A tyrosine on one helix of the target, a universal stress protein from Thermodesulfobacteriota, stood out at this site, with the starting minibinder's nonpolar side chains gathered around it. All structures and binding effects here are model predictions, and experiments might show something different.

Target sequence: MNLISKILAPIDCSEASINALNYAIKIAKKHRAELTVLYVVSYLKGTGSQAFSKDKGPNLTIKKGAKNQLEESWKSLGENEIEADLVVEYGDPFTEIMRCAKSKKNDVIVMGSHGRTGLMHVVMGSVAEKVVRYSPIPVLVVKDESHDLFQKFDYEYDLHKQY

Starting binder: SKAKKILENLVKFYKAILEVAKEFFGDDYDGEAVLVNINLARYFKYKGIPKKDIKKVLKDEKETKKLMKKIFGGNEKLTKLFFKALKKYVQ

Predicted structure:
């Protein structure tokens, strides 16, 4: 039974995002699902000599760096049993995650609760919170070991934590 | 009905995810490591299922709970939790 066939795993190459990716890999293996690993490189609005903006887009150095970072992250996991579609996008993480999920027709998003900031007083990072709130497909949020899951409300969904 | 099938598939999906979580985190893990979040309003809209159609399925509460309980392998806690979420959605 393959109710889970196309998994999207957004990452920012932080430890938390890689931990969530490991969980996505286990799902993909068990259900023989396709796995897309999406690294979204954020931009700085209208400024930045070493970054890109909405107006200019990423230069070749940024593109090569991001691709190498994603490939090295995947390689470091030592995974040999499945292949993943490794995708780099540039822009707002929430927007690009939603666009990718729609374009590839993913049926589940698996992501970390926190990205690079790792703020202890924030239970869920802003990207994860937006994805949970607005996603039309199920979202699995993997917390890092230092945080308890919390009940997230939206006016029309429920929080499930029993495993 | 289309609504009933979509709901059954969602319950089966949730069960499948929980099984992987147990395997990934082990038997001694308290189940706090993974949040499974389903925005019911957006999900059913995405699937083209009006709220009223889900409400109709839930009118037969005993049969609906019995089906969910069977899918969850007799787990009363999960059955109650999922059913409560659906009732909240249709209010």
């Amino acid at each position: 039974m393959n109710l889970i066939s196309k998994i999207l795993a957004p990452i920012d190459c932080s430890e938390a995002s890689i931990n969530a990716l490991n969980y996505a890999i286990k799902i993909a293996k068990k259900h023989r699902a396709e796995l897309t690993v999406l690294y979204v490189v954020s931009y700085l609005k209208g400024t930045g000599s070493q970054a890109f903006s909405k107006d200019k887009g990423p230069n070749l150095t940024i593109k090569k760096g991001a691709k190498n970072q994603l490939e090295e992250s995947w390689k470091s996991l030592g995974e040999n049993e499945i292949e993943a579609d490794l995708v780099v996008e540039y822009g707002d993480p929430f927007t690009e995650i939603m666009r990718c999920a729609k374009s590839k027709k993913n049926d589940v998003i698996v992501m970390g609760s926190h990205g690079r900031t790792g703020l202890m007083h924030v239970v869920m990072g802003s990207v994860a919170e937006k994805v949970v709130r607005y996603s039309p497909i199920p979202v699995l949020v993997v917390k890092d070991e230092s945080h308890d899951l919390f009940q997230k409300f939206d006016y029309e969904y429920d929080l499930h934590k029993q495993y | 009905s289309k609504a009933k099938k979509i709901l059954e598939n969602l319950v089966k999906f949730y069960k499948a995810i929980l099984e992987v979580a147990k395997e990934f985190f082990g038997d001694d893990y308290d189940g706090e490591a993974v949040l499974v979040n389903i925005n019911l309003a957006r999900y059913f809209k995405y699937k083209g299922i009006p709220k009223k159609d889900i409400k109709k399925v839930l009118k037969d509460e005993k049969e609906t709970k019995k089906l969910m309980k069977k899918i969850f392998g007799g787990n009363e806690k999960l059955t109650k939790l999922f059913f409560k979420a659906l009732k909240k959605y249709v209010q």

That tyrosine was the target's Tyr23. The binder's first helix lay against it and extended to the target's Leu3, Ile4, Val108 and Pro138. A short binder strand paired with the target's Val139 to Lys143, and the second binder helix met target residues 133 to 138. Each trial mutated the best binder so far, called the reference.

## Trial 1: Positions 34, 39 and 81

Val34→Trp, Asn39→Arg and Leu81→His were together predicted to be deleterious. On the binder's strand, Trp34 kept the contact with target Tyr23 and added Val142. In the following loop, Arg39 hydrogen-bonded to the target backbone at Val132 as well as Arg133. Position 81 had no steady contact either way.

The pose shifted, and binder Val20 lost target Tyr23 and Lys26. The bulkier side chains may have displaced the first helix. The starting design remained the reference.

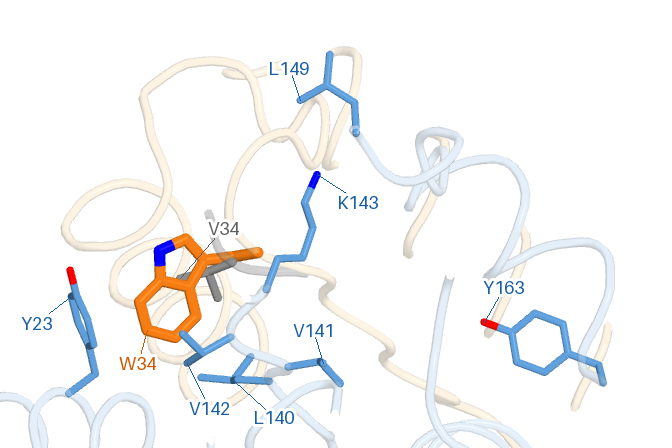
Val34→Trp near target Tyr23 and Val142, with the old side chain gray, the new one orange and target residues blue. Dashes in these pictures mark polar contacts in a single prediction; the text follows the consensus of the predictions, so the two can differ.

## Trial 2: Positions 37 and 78

The pair Asn37→His and Leu78→Ala was predicted to be beneficial. Strand residue His37 retained asparagine's backbone bond to target Val139 and its contact with Val132, and also reached Val141. A flat ring may cover these valines better than a small amide. However, the pose moved, and Ala78, though without steady contact, could have contributed. Both mutations were carried forward.

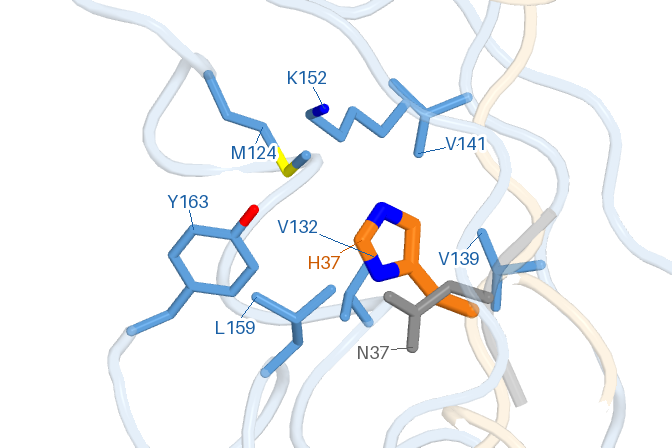
Asn37→His with target Val132, Val139 and Val141.

## Trial 3: Positions 43 and 81

Combining Tyr43→Leu with Leu81→Ala was predicted to be beneficial. In the second helix, Tyr43 had rested on target Pro138, whereas leucine only grazed Pro136 and Pro138. In the fifth helix, Ala81 gave up a faint contact with target Asp154 and Tyr155.

As the pose shifted, binder Arg42 replaced Asn39 in bonding to the target's Arr133 backbone, and some packing was lost. These contacts did not explain the gain. Both mutations entered the reference.

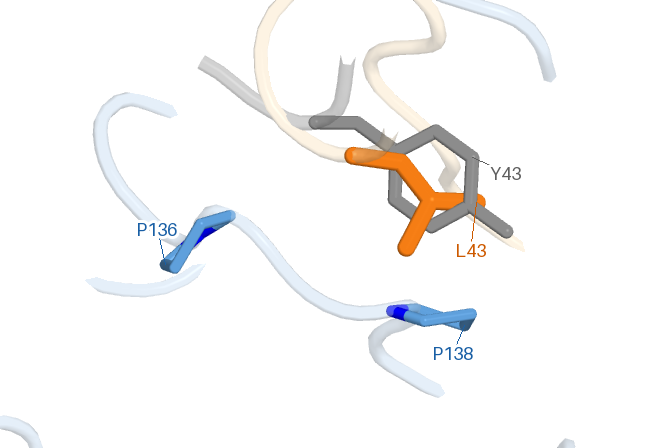
Tyr43→Leu beside target Pro136 and Pro138.

## Trial 4: Positions 13 and 34

Phe13→Val with Val34→Ala was predicted to be strongly deleterious. From the first helix, Phe13 had spanned the target's Leu3, Ile4, Val108, Pro138 and Leu140. Valine reached only Leu3 and Ile4, and the pose shifted. Ala34 still touched target Tyr23, so the missing ring was the likelier cause, although this pair could not establish that. Neither was kept.

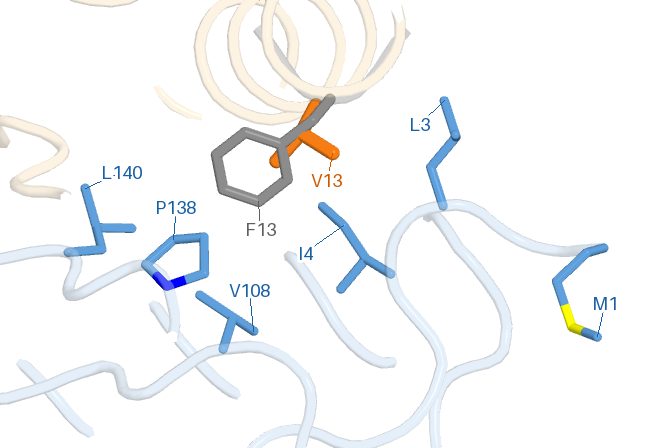
Phe13→Val among target Leu3, Ile4, Val108, Pro138 and Leu140.

## Trial 5: Positions 24 and 30

Taken together, Phe24→Tyr and Asp30→Glu were predicted to be deleterious. Tyr24, in the first helix, preserved the ring's packing against target Asn22, Tyr23 and Lys26 and added hydrogen bonds to Asn19. Loop residue Glu30 lost aspartate's marginal contact with target Ser146. The contacts offered no clear reason for the decline, and the reference stood.

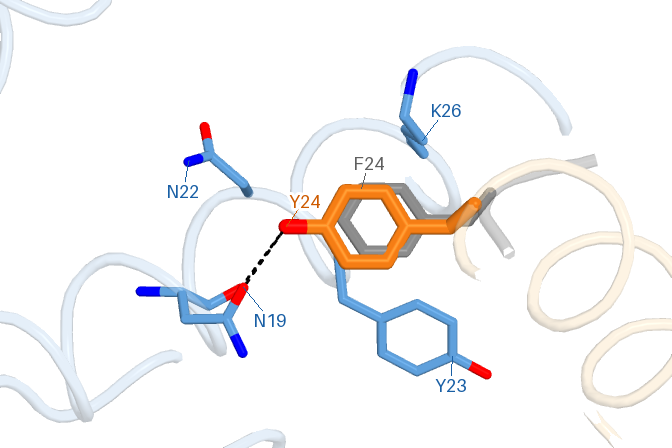
Phe24→Tyr with target Asn19, Asn22, Tyr23 and Lys26.

## Trial 6: Position 13

On its own, Phe13→Ile was predicted to be strongly deleterious. Like valine, isoleucine held target Leu3 and Ile4 but lost Val108, Pro138 and Leu140, and the pose moved. Being hydrophobic was apparently not enough: the patch seemed to need the length and breadth of a phenyl ring. Phe13 stayed.

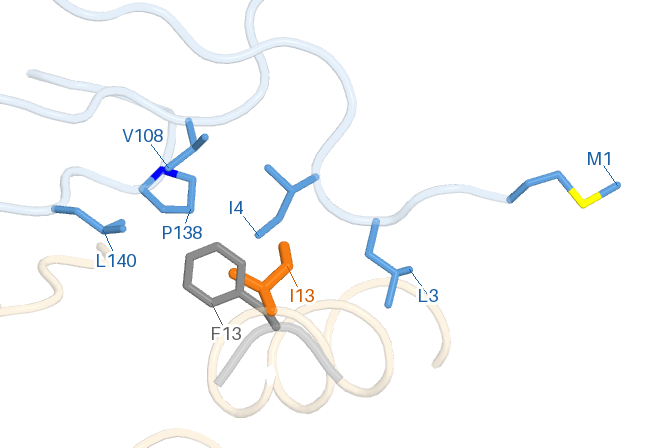
Phe13→Ile facing target Leu3, Ile4, Val108, Pro138 and Leu140.

## Trial 7: Position 14

The single mutation Tyr14→Lys was predicted to be beneficial. Neither side chain at this first-helix position touched the target steadily. The pose changed, however, bringing binder Glu32 against target Gln151 and binder Phe82 against target Gln162. The effect was probably indirect, perhaps through how the binder's helices settled together. Lys14 joined the reference.

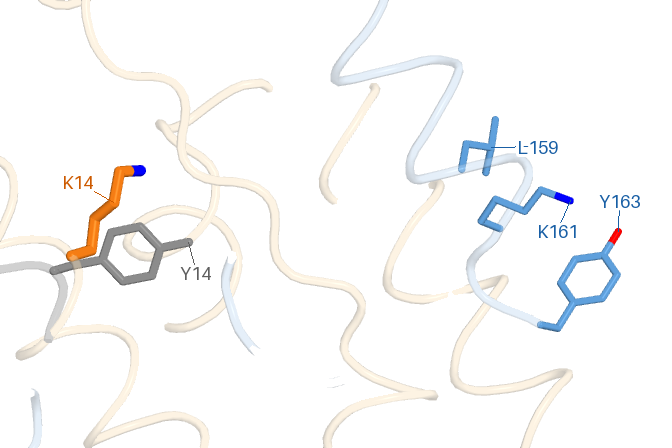
Tyr14→Lys with target Leu159, Lys161 and Tyr163.

## Trial 8: Positions 33, 43 and 82

Ala33→Gln, Leu43→Tyr and Phe82→Gln were predicted to be beneficial as a set. Gln33, just before the strand, kept the backbone bond to target Lys143. The restored Tyr43 lay on target Pro138 again, where leucine had only brushed Pro136. In the fifth helix, Gln82 exchanged phenylalanine's contact with target Gln162 for packing and a hydrogen bond with His160.

Aromatic rings stack well on proline, and an amide suits histidine, so either could have helped. All three mutations were carried forward.

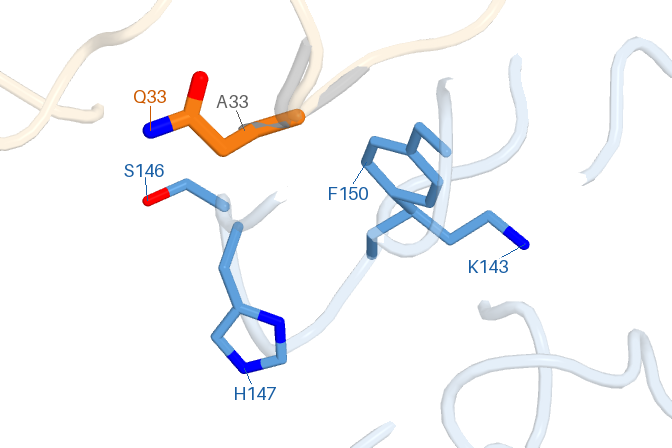
Ala33→Gln near target Lys143, Ser146, His147 and Phe150.

## Trial 9: Positions 24 and 42

Phe24→Tyr, now paired with Arg42→Leu, was predicted to be neutral. Tyr24 again bonded to target Asn19. In the second helix, Leu42 kept arginine's contacts with target Tyr134 and Pro136 but lost Tyr163. The effects may have cancelled, or both may have been small. The Asn19 bonds had accompanied no gain in either pairing, and the reference was unchanged.

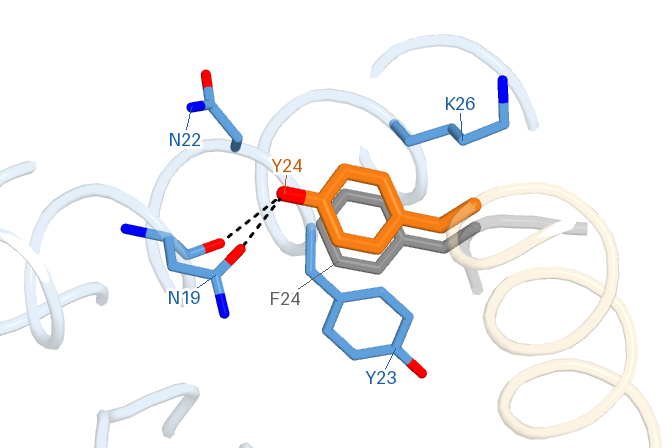
Phe24→Tyr alongside target Asn19, Asn22, Tyr23 and Lys26.

## Trial 10: Positions 77 and 81

The effect of Lys77→Pro with Ala81→Thr was predicted to be neutral. These fifth-helix mutations removed Lys77's packing on target Tyr157 and Ala81's light touch on target His160, suggesting that those contacts contributed little. Neither mutation was adopted.

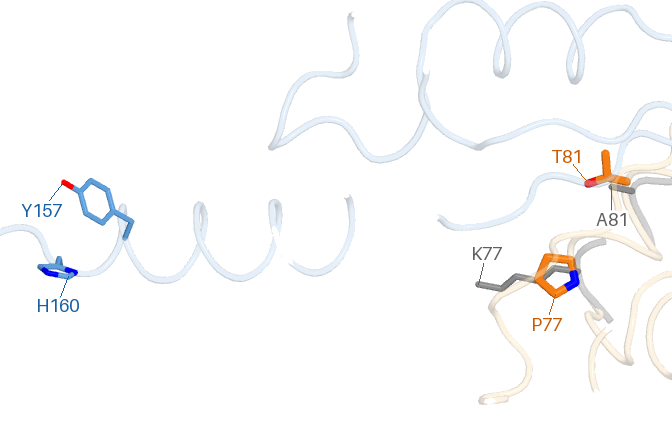
Lys77→Pro and Ala81→Thr near target Tyr157 and His160.

## Trial 11: Positions 23 and 47

Glu23→Ser and Lys47→Leu were jointly predicted to be neutral. The first helix lost Glu23's salt bridge to target Lys30, and serine only skimmed target Lys26. Position 47, in the second helix, had no steady contact before or after. Surface salt bridges often add little because water competes for the charges, which may have applied here. The reference was retained.

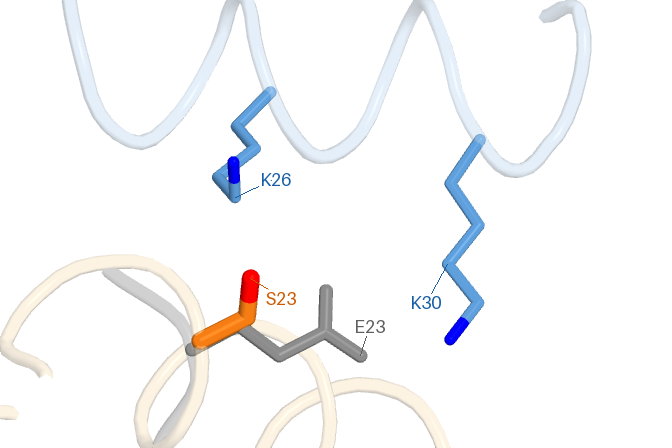
Glu23→Ser with target Lys26 and Lys30.

## Trial 12: Positions 35 and 78

Leu35→Met plus Ala78→Pro was predicted to be neutral. Met35 maintained the strand's backbone bond to target Val141 and packed on that residue instead of Lys143 and Phe150. Pro78 lost a slight contact with target Tyr157. One flexible nonpolar side chain seemed able to substitute for another at position 35, but the pair was not kept.

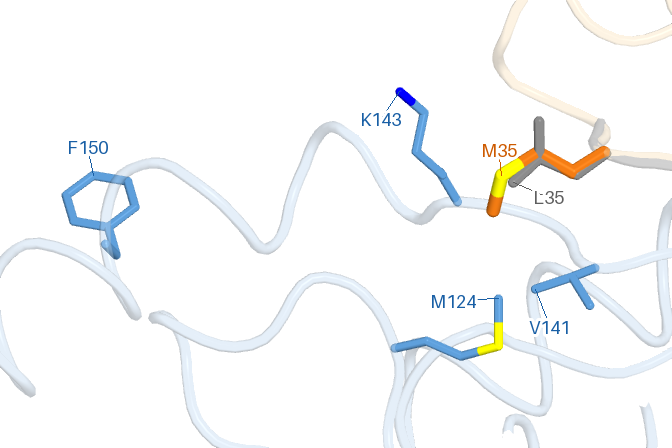
Leu35→Met among target Val141, Lys143 and Phe150.

## Trial 13: Positions 32 and 47

When Glu32→Asp accompanied Lys47→Leu, the result was predicted to be neutral. Loop residue Glu32 had only grazed target Lys143 and Gln151, while Asp32 formed a hydrogen bond with Lys143 involving the backbone. Leu47 again found no steady partner. The new bond apparently offered little, and the reference stayed.

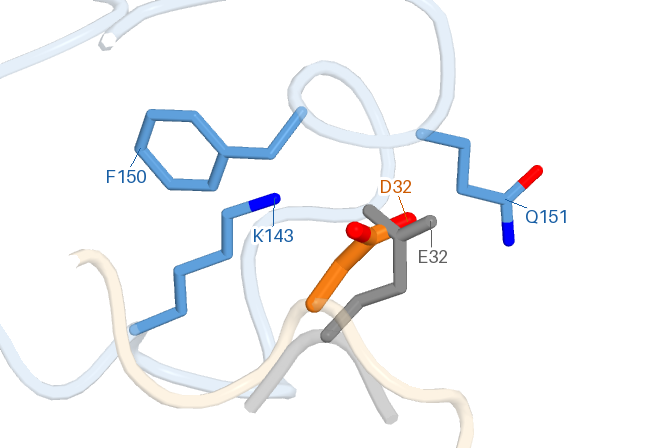
Glu32→Asp near target Lys143, Phe150 and Gln151.

## Trial 14: Positions 35, 37 and 81

The combination of Leu35→Val, His37→Phe and Ala81→Lys was predicted to be strongly deleterious. The variant could not be placed reliably on the target, so its contacts were unknown. In the reference, Leu35 and His37 had made backbone bonds to target Val141 and Val139, with His37 also lying against Val132 and Tyr155. Changing both may have upset the strand pairing, though Lys81 could not be excluded. None was retained.

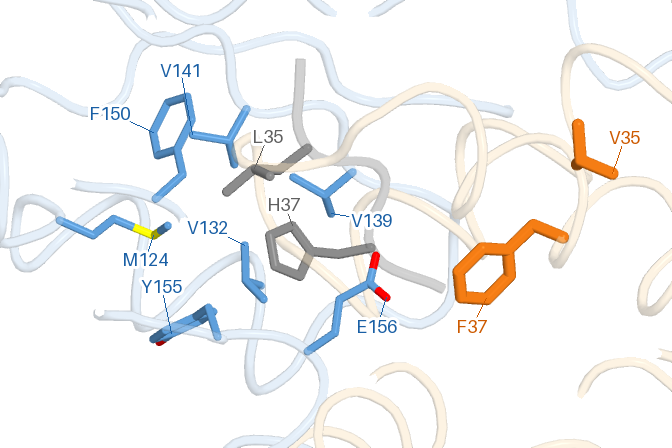
His37→Phe and Leu35→Val laid onto the reference's pose, with target Val132, Val139, Val141, Phe150 and Tyr155.

## Trial 15: Positions 13, 42 and 43

Phe13→His, Arg42→Trp and Tyr43→Met were collectively predicted to be deleterious. His13 hydrogen-bonded to target Asn2 and the Leu3 backbone but lost Val108, Pro138 and Leu140, as valine and isoleucine had. Trp42 kept target Pro136 and traded Tyr134 and Tyr163 for Gln162, while Met43 stayed on target Pro138. A smaller, polar ring probably covered the nonpolar patch poorly, though the other mutations may have contributed. The set was discarded.

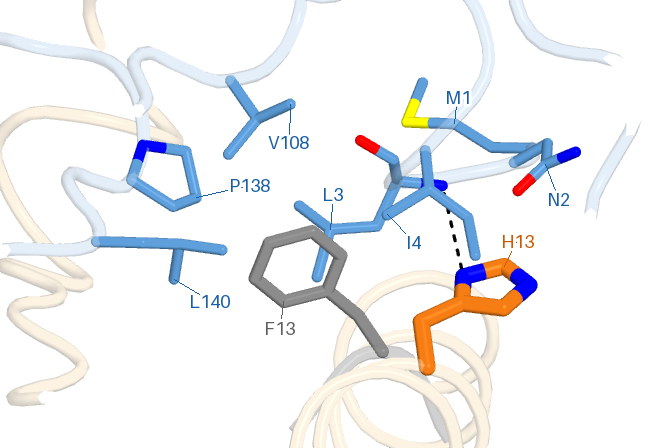
Phe13→His with target Asn2, Leu3, Ile4, Val108, Pro138 and Leu140.

## The resulting design

The best design came from trial 8 and differed from the start by Tyr14→Lys, Ala33→Gln, Asn37→His, Leu78→Ala, Leu81→Ala and Phe82→Gln. It was predicted to be far better than the starting binder, with a confidently modelled interface.

Final binder: SKAKKILENLVKFKKAILEVAKEFFGDDYDGEQVLVHINLARYFKYKGIPKKDIKKVLKDEKETKKLMKKIFGGNEKATKAQFKALKKYVQ

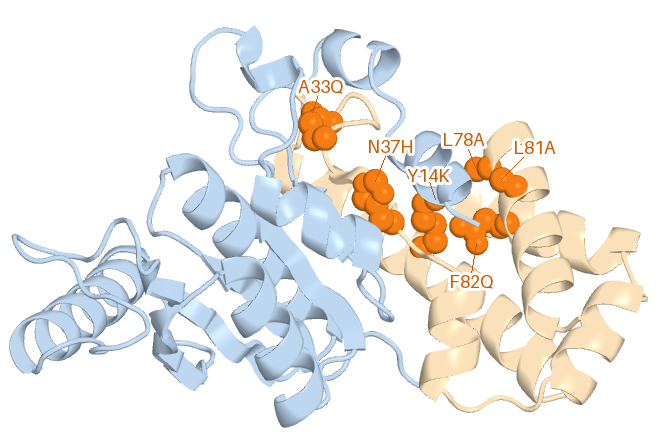
The whole final complex, with the target pale blue, the binder pale orange and side chains that differ from the start as orange spheres.

## What the target wants

The predictions most clearly favored phenylalanine at binder position 13, covering the target's Leu3, Ile4, Val108, Pro138 and Leu140. The best model also surrounded target Tyr23 with the binder's nonpolar Val20, Ala21, Phe24 and Val34. Its backbone at positions 33, 35 and 37 paired with target Lys143, Val141 and Val139, with leucine or methionine tolerated at 35.

Lysine was favored over tyrosine at binder position 14. Histidine at 37, alanine at 78 and 81, tyrosine at 43 against target Pro138, and glutamine at 82 against target His160 were supported only in combinations.

The predictions argued against smaller or polar residues at binder position 13 and, less certainly, against changing 35 and 37 together or adding bulk at 34 and 39. Extra hydrogen bonds at the rim brought no evident gain, so the models favored preserving the nonpolar packing and strand pairing first.